Mutations in a minibinder against a GH16 domain-containing protein

The starting design was a 65-residue minibinder that rested two helices against a GH16 domain-containing protein from Pocilloporidae.

Target sequence, possibly one domain of the protein: MTTSIIADVEESEEEIESKWKGYFVDNRYSAGGPANNKWYMDINMAFGNNHQFTATGSDEVGDFNFEDGKITDGKVTFRKAYNSHNVYYEGEIKGTKLEGQWWLEDVPSIKGDWAMWPATSADI

Starting binder: GPIIIVDLDPVGIKPRVRDRMERLLRRWGATPEPEPGGILVVTLPDRPEALLYFTLILHKFQREQ

In silico complex, binder last:
Amino acid sequence: MTTSIIADVEESEEEIESKWKGYFVDNRYSAGGPANNKWYMDINMAFGNNHQFTATGSDEVGDFNFEDGKITDGKVTFRKAYNSHNVYYEGEIKGTKLEGQWWLEDVPSIKGDWAMWPATSADI
Amino acid sequence: GPIIIVDLDPVGIKPRVRDRMERLLRRWGATPEPEPGGILVVTLPDRPEALLYFTLILHKFQREQ
Repeated sequence: MTTSIIADVEESEEEIESKWKGYFVDNRYSAGGPANNKWYMDINMAFGNNHQFTATGSDEVGDFNFEDGKITDGKVTFRKAYNSHNVYYEGEIKGTKLEGQWWLEDVPSIKGDWAMWPATSADI
Repeated sequence: GPIIIVDLDPVGIKPRVRDRMERLLRRWGATPEPEPGGILVVTLPDRPEALLYFTLILHKFQREQ
């Protein structure tokens, strides 16, 4: 109990919450999809002390969490968990932007590009 | 590593949070060195994620004021 009180104060100073925006590309939709097949997502990132992160967010597929997020030596990996399924994401840091490839957990041949970045005006 | 020179006054980092910002920067692997006049000289580690972490930390302390 005593440790948790001290840890709560220090962990609030150690975690970095940041609003991000991003998209994933899904070319499976021939018509009626957004321009360039980019599906935008709104993301609330939480970065921890050990270069790990989690997130919550939403897009037109639904609400999701990022789980098991890691940034190590410029490589980024995480699992995007919707209620119905998981999507694996891997990529690289490009400046302050992250980008790479995603694939469906259950059908890994279904894949696409993604990118995400800190939102500037939405950080209010 | 790369060196960033930032004037903390116009970016909105008030004096009361600067010690905490420097500690968090060090924990994430940077070397902040304060200079007179609210100038901070930050040496980033030679890691591709260093600029991202610096940006996140800067934005954190901008919001906390």

All structures and binding changes were computed, and none was checked by measurement.

On the binder's first helix, Leu24 and Trp28 lay against target Ile16, and Arg27 formed a salt bridge with target Glu14. From the second helix, Leu56, Ile57 and Lys60 also gathered around target Ile16, while Leu52 reached target Trp20 and Thr96.

1. Binder lysine 60, resting on target Ile16, was mutated to leucine. The mutant was predicted to bind more loosely than the starting design and was dropped. Leu60 only grazed Ile16, and binder Leu56 lost contact with it, so a branched hydrocarbon apparently fitted less well than lysine's flexible chain.

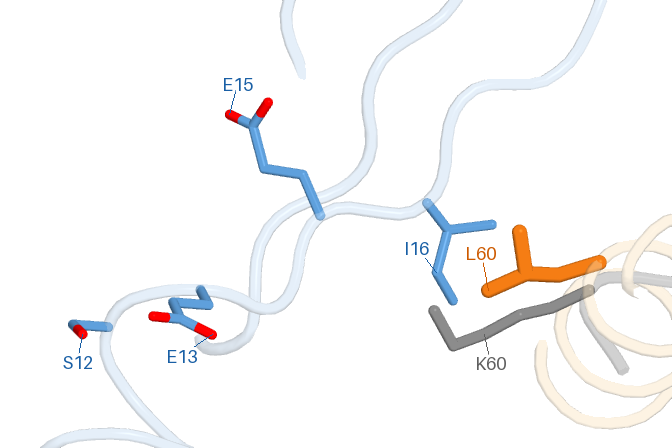
Lysine 60 to leucine near target Glu15 and Ile16, with the old side chain gray, the new one orange and target residues blue. Each close-up shows one of several predicted models, with close polar atoms joined by dashes; only those that persist from model to model count as bonds in the text.

2. On the binder's second helix, leucine 56 went to alanine and histidine 59 to arginine. Leu56 had touched target Ile16 and Phe47; His59 had no lasting partner. In prediction the pair far outperformed the starting design, and both were kept. The binder shifted, setting Ala56 against target Trp20, Phe47 and Pro118, while Arg59 met target Thr120 and hydrogen-bonded to the Pro118 backbone. A smaller residue 56 may have let the helix settle, though this mutant could not separate the two mutations.

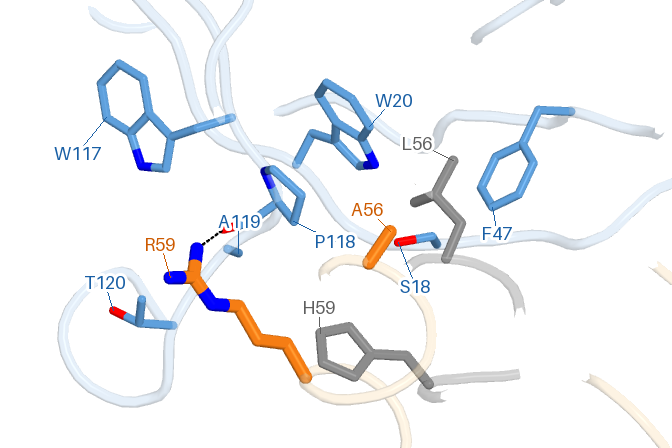
Leucine 56 to alanine and histidine 59 to arginine, near target Trp20, Phe47, Pro118 and Thr120.

3. Binder tryptophan 28, against target Ile16 and Phe47, was mutated to phenylalanine. The modelled complex became tighter, and the mutation was carried forward. Phe28 held both contacts and added target Gly48, while binder Arg20 gained a salt bridge to target Glu14. The smaller ring probably let the first helix sit more snugly.

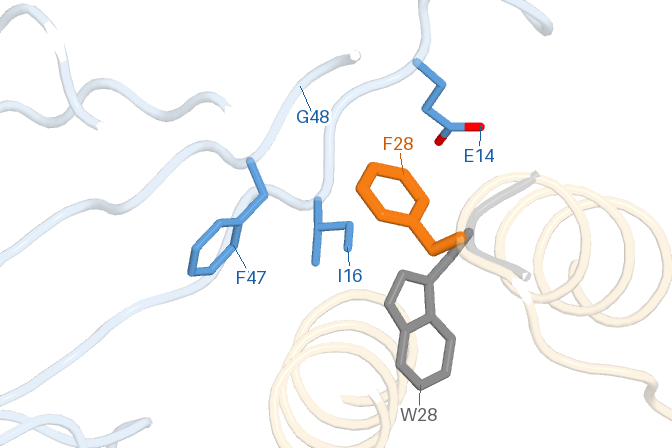
Tryptophan 28 to phenylalanine near target Ile16, Phe47 and Gly48, with the old binder overlaid on the new pose.

4. Binder arginine 20, paired with target Glu14, was mutated to alanine. This gave a far weaker predicted binder than the best design so far. Ala20 made no stable contact, and binder Arg23 lost its salt bridge to target Glu11, suggesting that Arg20 helped hold the helix along this acidic stretch.

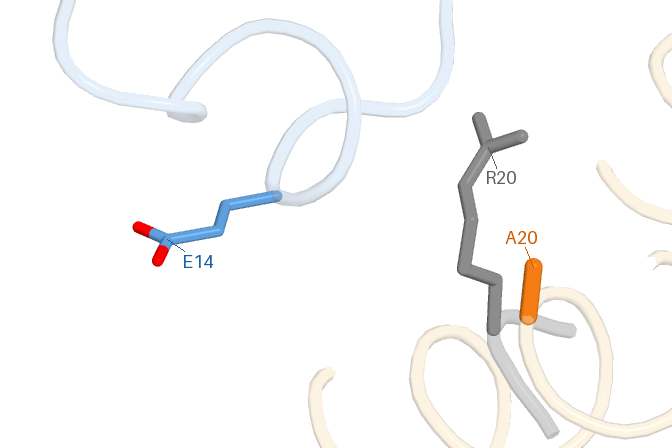
Arginine 20 to alanine, beside target Glu14.

5. Binder arginine 59, then lying on target Thr120, was returned to histidine. Predicted affinity showed no real difference, and arginine stayed. His59 touched target Pro118 and Thr120 and hydrogen-bonded to the Ala119 backbone. Since either residue served, the gain in mutant 2 probably came mostly from Ala56.

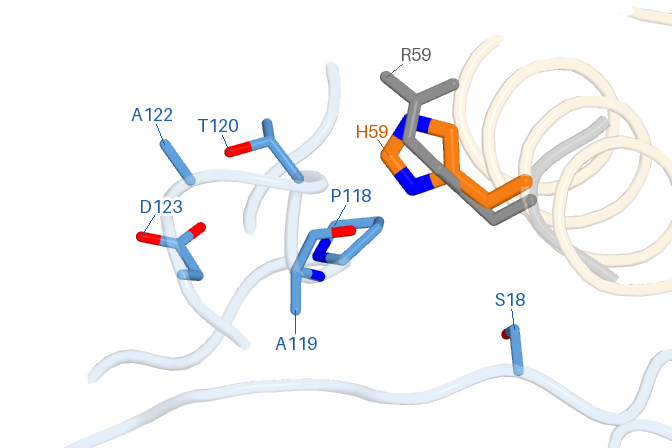
Arginine 59 to histidine, with target Pro118, Ala119 and Thr120.

6. Binder leucine 24, which lay against target Glu14 and Ile16, was mutated to lysine. Binding was predicted to be much looser than for the best design so far. Lys24 formed a salt bridge with target Glu11 and hydrogen bonds to the Ser12 and Glu15 backbone, but binder Arg20 and Arg23 lost their salt bridges. The added charge seemed to displace a better arrangement.

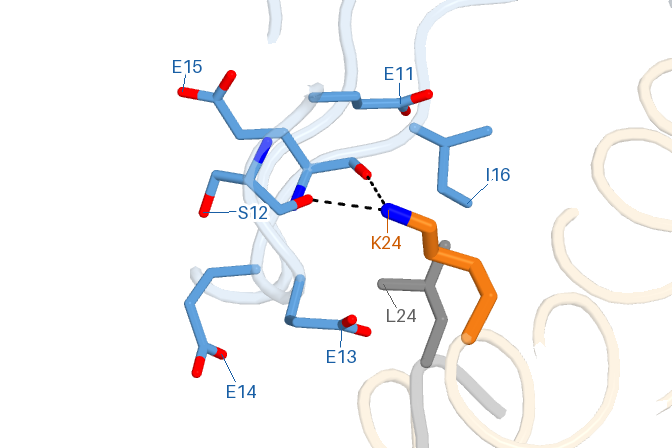
Leucine 24 to lysine, along target Glu11 through Ile16.

7. Binder alanine 56, by then only brushing target Ile16 and Ser18, was mutated to isoleucine. In prediction it fell far short of the best design so far. Ile56 pressed on both residues and on target Phe47 and Pro118, yet binder Arg27 and Phe28 lost contacts. The extra bulk probably levered the first helix out of place.

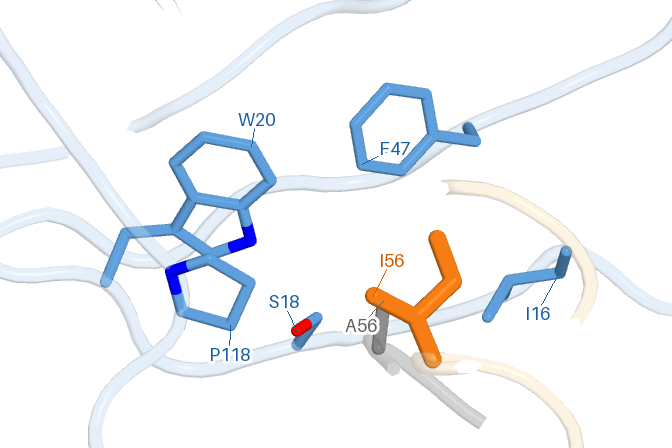
Alanine 56 to isoleucine, among target Ile16, Ser18, Phe47 and Pro118.

8. Binder arginine 23 went to tyrosine and leucine 51 to asparagine. Arg23 had paired with target Glu11, and Leu51 had rested on target Thr96. With both introduced, the computed complex was far weaker, and neither was kept. Neither new side chain held on to the target. The lost charge pair, the lost hydrophobic contact or both could have been responsible.

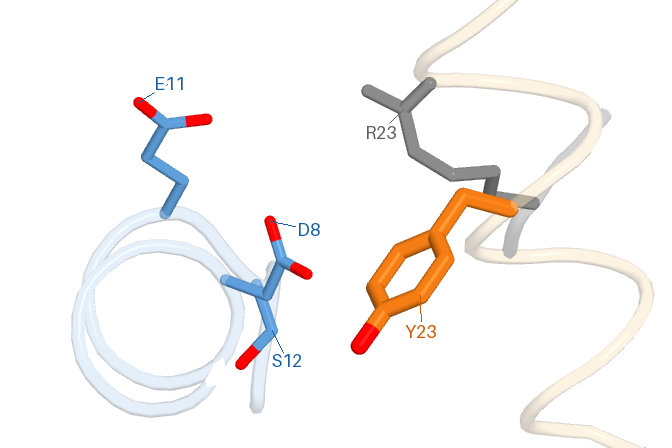
Arginine 23 to tyrosine, near target Asp8, Glu11 and Ser12.

9. Binder lysine 60 was mutated to arginine. By this stage the lysine had a salt bridge to target Glu14, touched Glu17 and hydrogen-bonded to the Glu15 backbone. The mutant was a weaker predicted binder than the best design so far. Arg60 retained only the backbone bond, suggesting that its broad guanidinium group fitted poorly despite carrying the same charge.

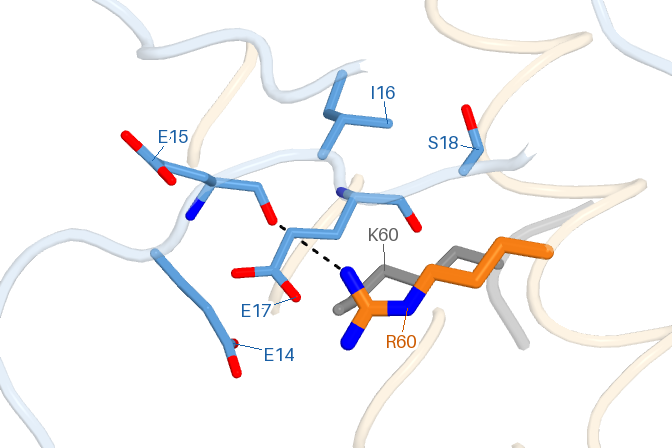
Lysine 60 to arginine, beside target Glu14, Glu15 and Glu17.

10. Binder phenylalanine 61, which skimmed target Glu14 from the second helix, was mutated to tyrosine. Expected affinity was about the same, and phenylalanine stayed. Tyr61 only skimmed target Ser12, as might be expected of a peripheral position. Binder Arg20 and Arg23 lost their salt bridges while Arg27 and Phe28 gained contacts, perhaps in compensation.

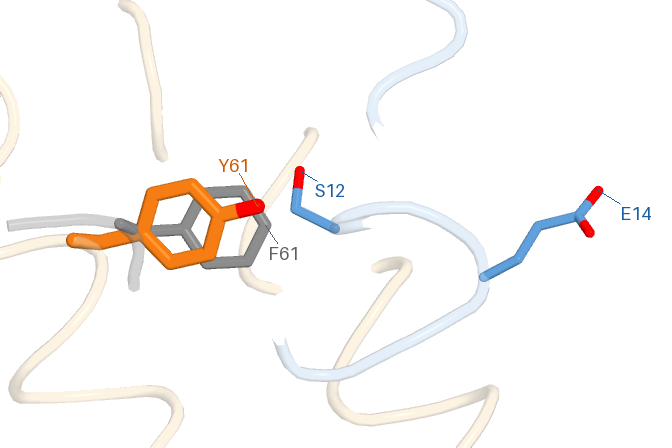
Phenylalanine 61 to tyrosine, with target Ser12 and Glu14.

11. Binder lysine 14, a loop residue with no regular target contact, was mutated to proline. The mutant was predicted to bind more tightly and became the best design so far. Pro14 also stayed off the target, but binder Arg20, Leu51 and Leu52 gained packing against target Glu14, Gly95 and Phe47, respectively. Binder Arg63 no longer sat by the like-charged target Lys19. Proline may have stiffened the loop, though no direct contact explained the gain.

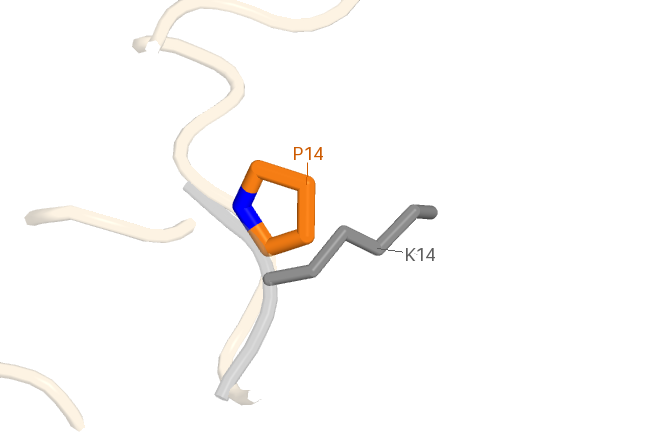
Lysine 14 to proline, with no target residue near enough to draw.

12. Binder leucine 24 went to arginine and phenylalanine 61 to tyrosine. Leu24 had covered target Glu14 and Ile16, while Phe61 had hardly reached Glu14. The pair was computed to perform far below the best design so far. No reliable bound arrangement emerged. Because Tyr61 alone had been neutral, Arg24 was the likelier cause, echoing lysine at that position.

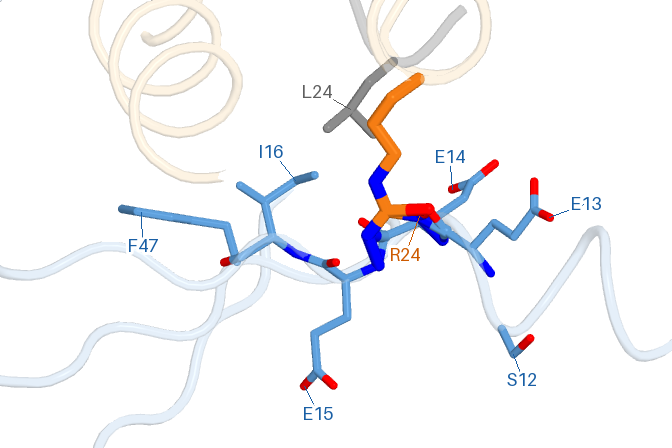
Leucine 24 to arginine, near target Glu14, Ile16 and Phe47.

13. Binder leucine 51 went to glutamine and lysine 60 to methionine. Leu51 had lain on target Gly95 and Thr96, and Lys60 had engaged target Glu14 through Glu17. The modelled complex became much weaker, and both mutations were dropped. Gln51 found no steady partner, and Met60 kept only target Ile16. Methionine could mimic lysine's chain but not its charge, though either mutation could have driven the loss.

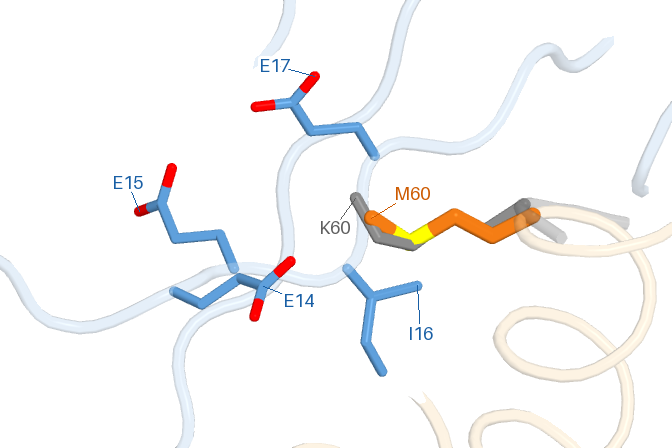
Lysine 60 to methionine, along target Glu14 through Glu17.

14. Binder arginine 27 went to glutamine and phenylalanine 61 to tyrosine. Arg27 had hydrogen-bonded to target Asn49 and to the backbone of Ser12 and Glu14, which Phe61 only grazed. This made a far weaker predicted binder than the best design so far. Both new residues made only glancing contacts, and the salt bridges from binder Arg20 and Arg23 disappeared. With Tyr61 neutral earlier, the shorter, uncharged Gln27 was probably responsible.

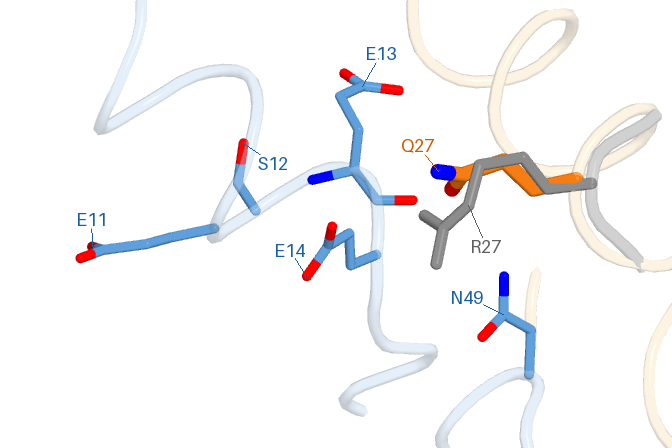
Arginine 27 to glutamine, near target Ser12, Glu13, Glu14 and Asn49.

15. Binder arginine 20, which lay on target Glu14 and formed a salt bridge with it, was mutated to lysine. The prediction was a large loss in affinity, so arginine stayed. Lys20 had no lasting contact, and binder Arg23 and Arg27 lost interactions, as with alanine. The site seemed to need arginine's reach and hydrogen-bonding geometry as well as its charge.

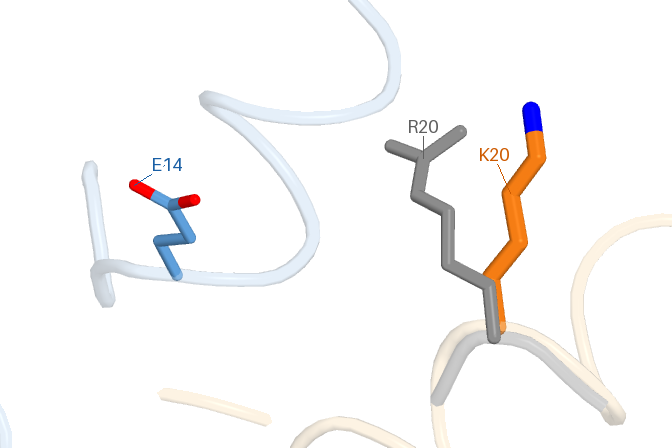
Arginine 20 to lysine, beside target Glu14.

16. Binder threonine 55 went to valine and alanine 56 to leucine. Thr55 had touched target Thr96 and Pro118, and Ala56 had touched target Phe47. Predicted binding was looser than for the best design so far. Val55 kept only Thr96, while Leu56 added target Ile16 and Pro118, and binder Leu24 lost Ile16. Crowding at position 56 was again plausible, although valine's share was unknown.

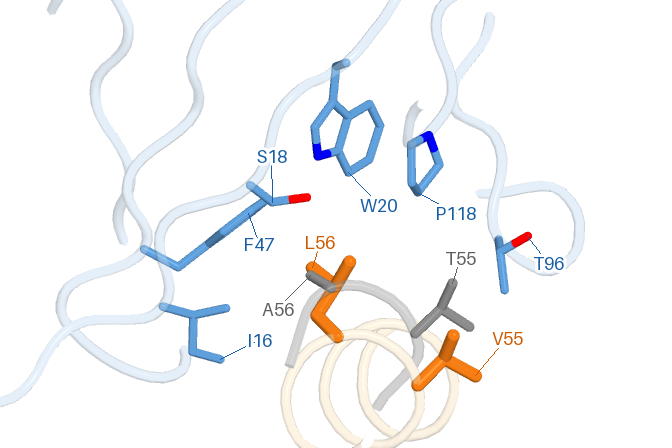
Threonine 55 to valine and alanine 56 to leucine, among target Ile16, Phe47, Thr96 and Pro118.

The best design overall was mutant 11, combining lysine 14 to proline, tryptophan 28 to phenylalanine, leucine 56 to alanine and histidine 59 to arginine. It was predicted to bind far better than the starting design, with a confidently modelled interface.

Final binder: GPIIIVDLDPVGIPPRVRDRMERLLRRFGATPEPEPGGILVVTLPDRPEALLYFTAILRKFQREQ

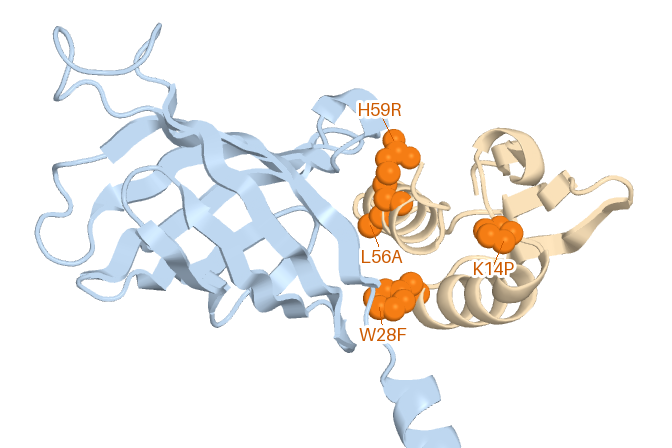
The final complex, with the target pale blue, the binder pale orange and side chains that differ from the start as orange spheres.

The predictions favored a close hydrophobic fit over target Ile16 and Phe47, with leucine at binder position 24, phenylalanine at 28 and a small alanine at 56. Binder Leu52, Tyr53 and Ile57 extended this patch but were never varied, and Leu51 and Thr55 covered target Thr96. Along the target's acidic stretch from Glu11 to Glu17, the favored binder residues were Arg20, Arg27 and Lys60, with less direct support for Arg23. Proline was preferred at binder position 14, while 59 accepted arginine or histidine, and 61 phenylalanine or tyrosine. The predictions argued against bulk at 56, positive charge at 24, and exchanging lysine and arginine at 20 or 60.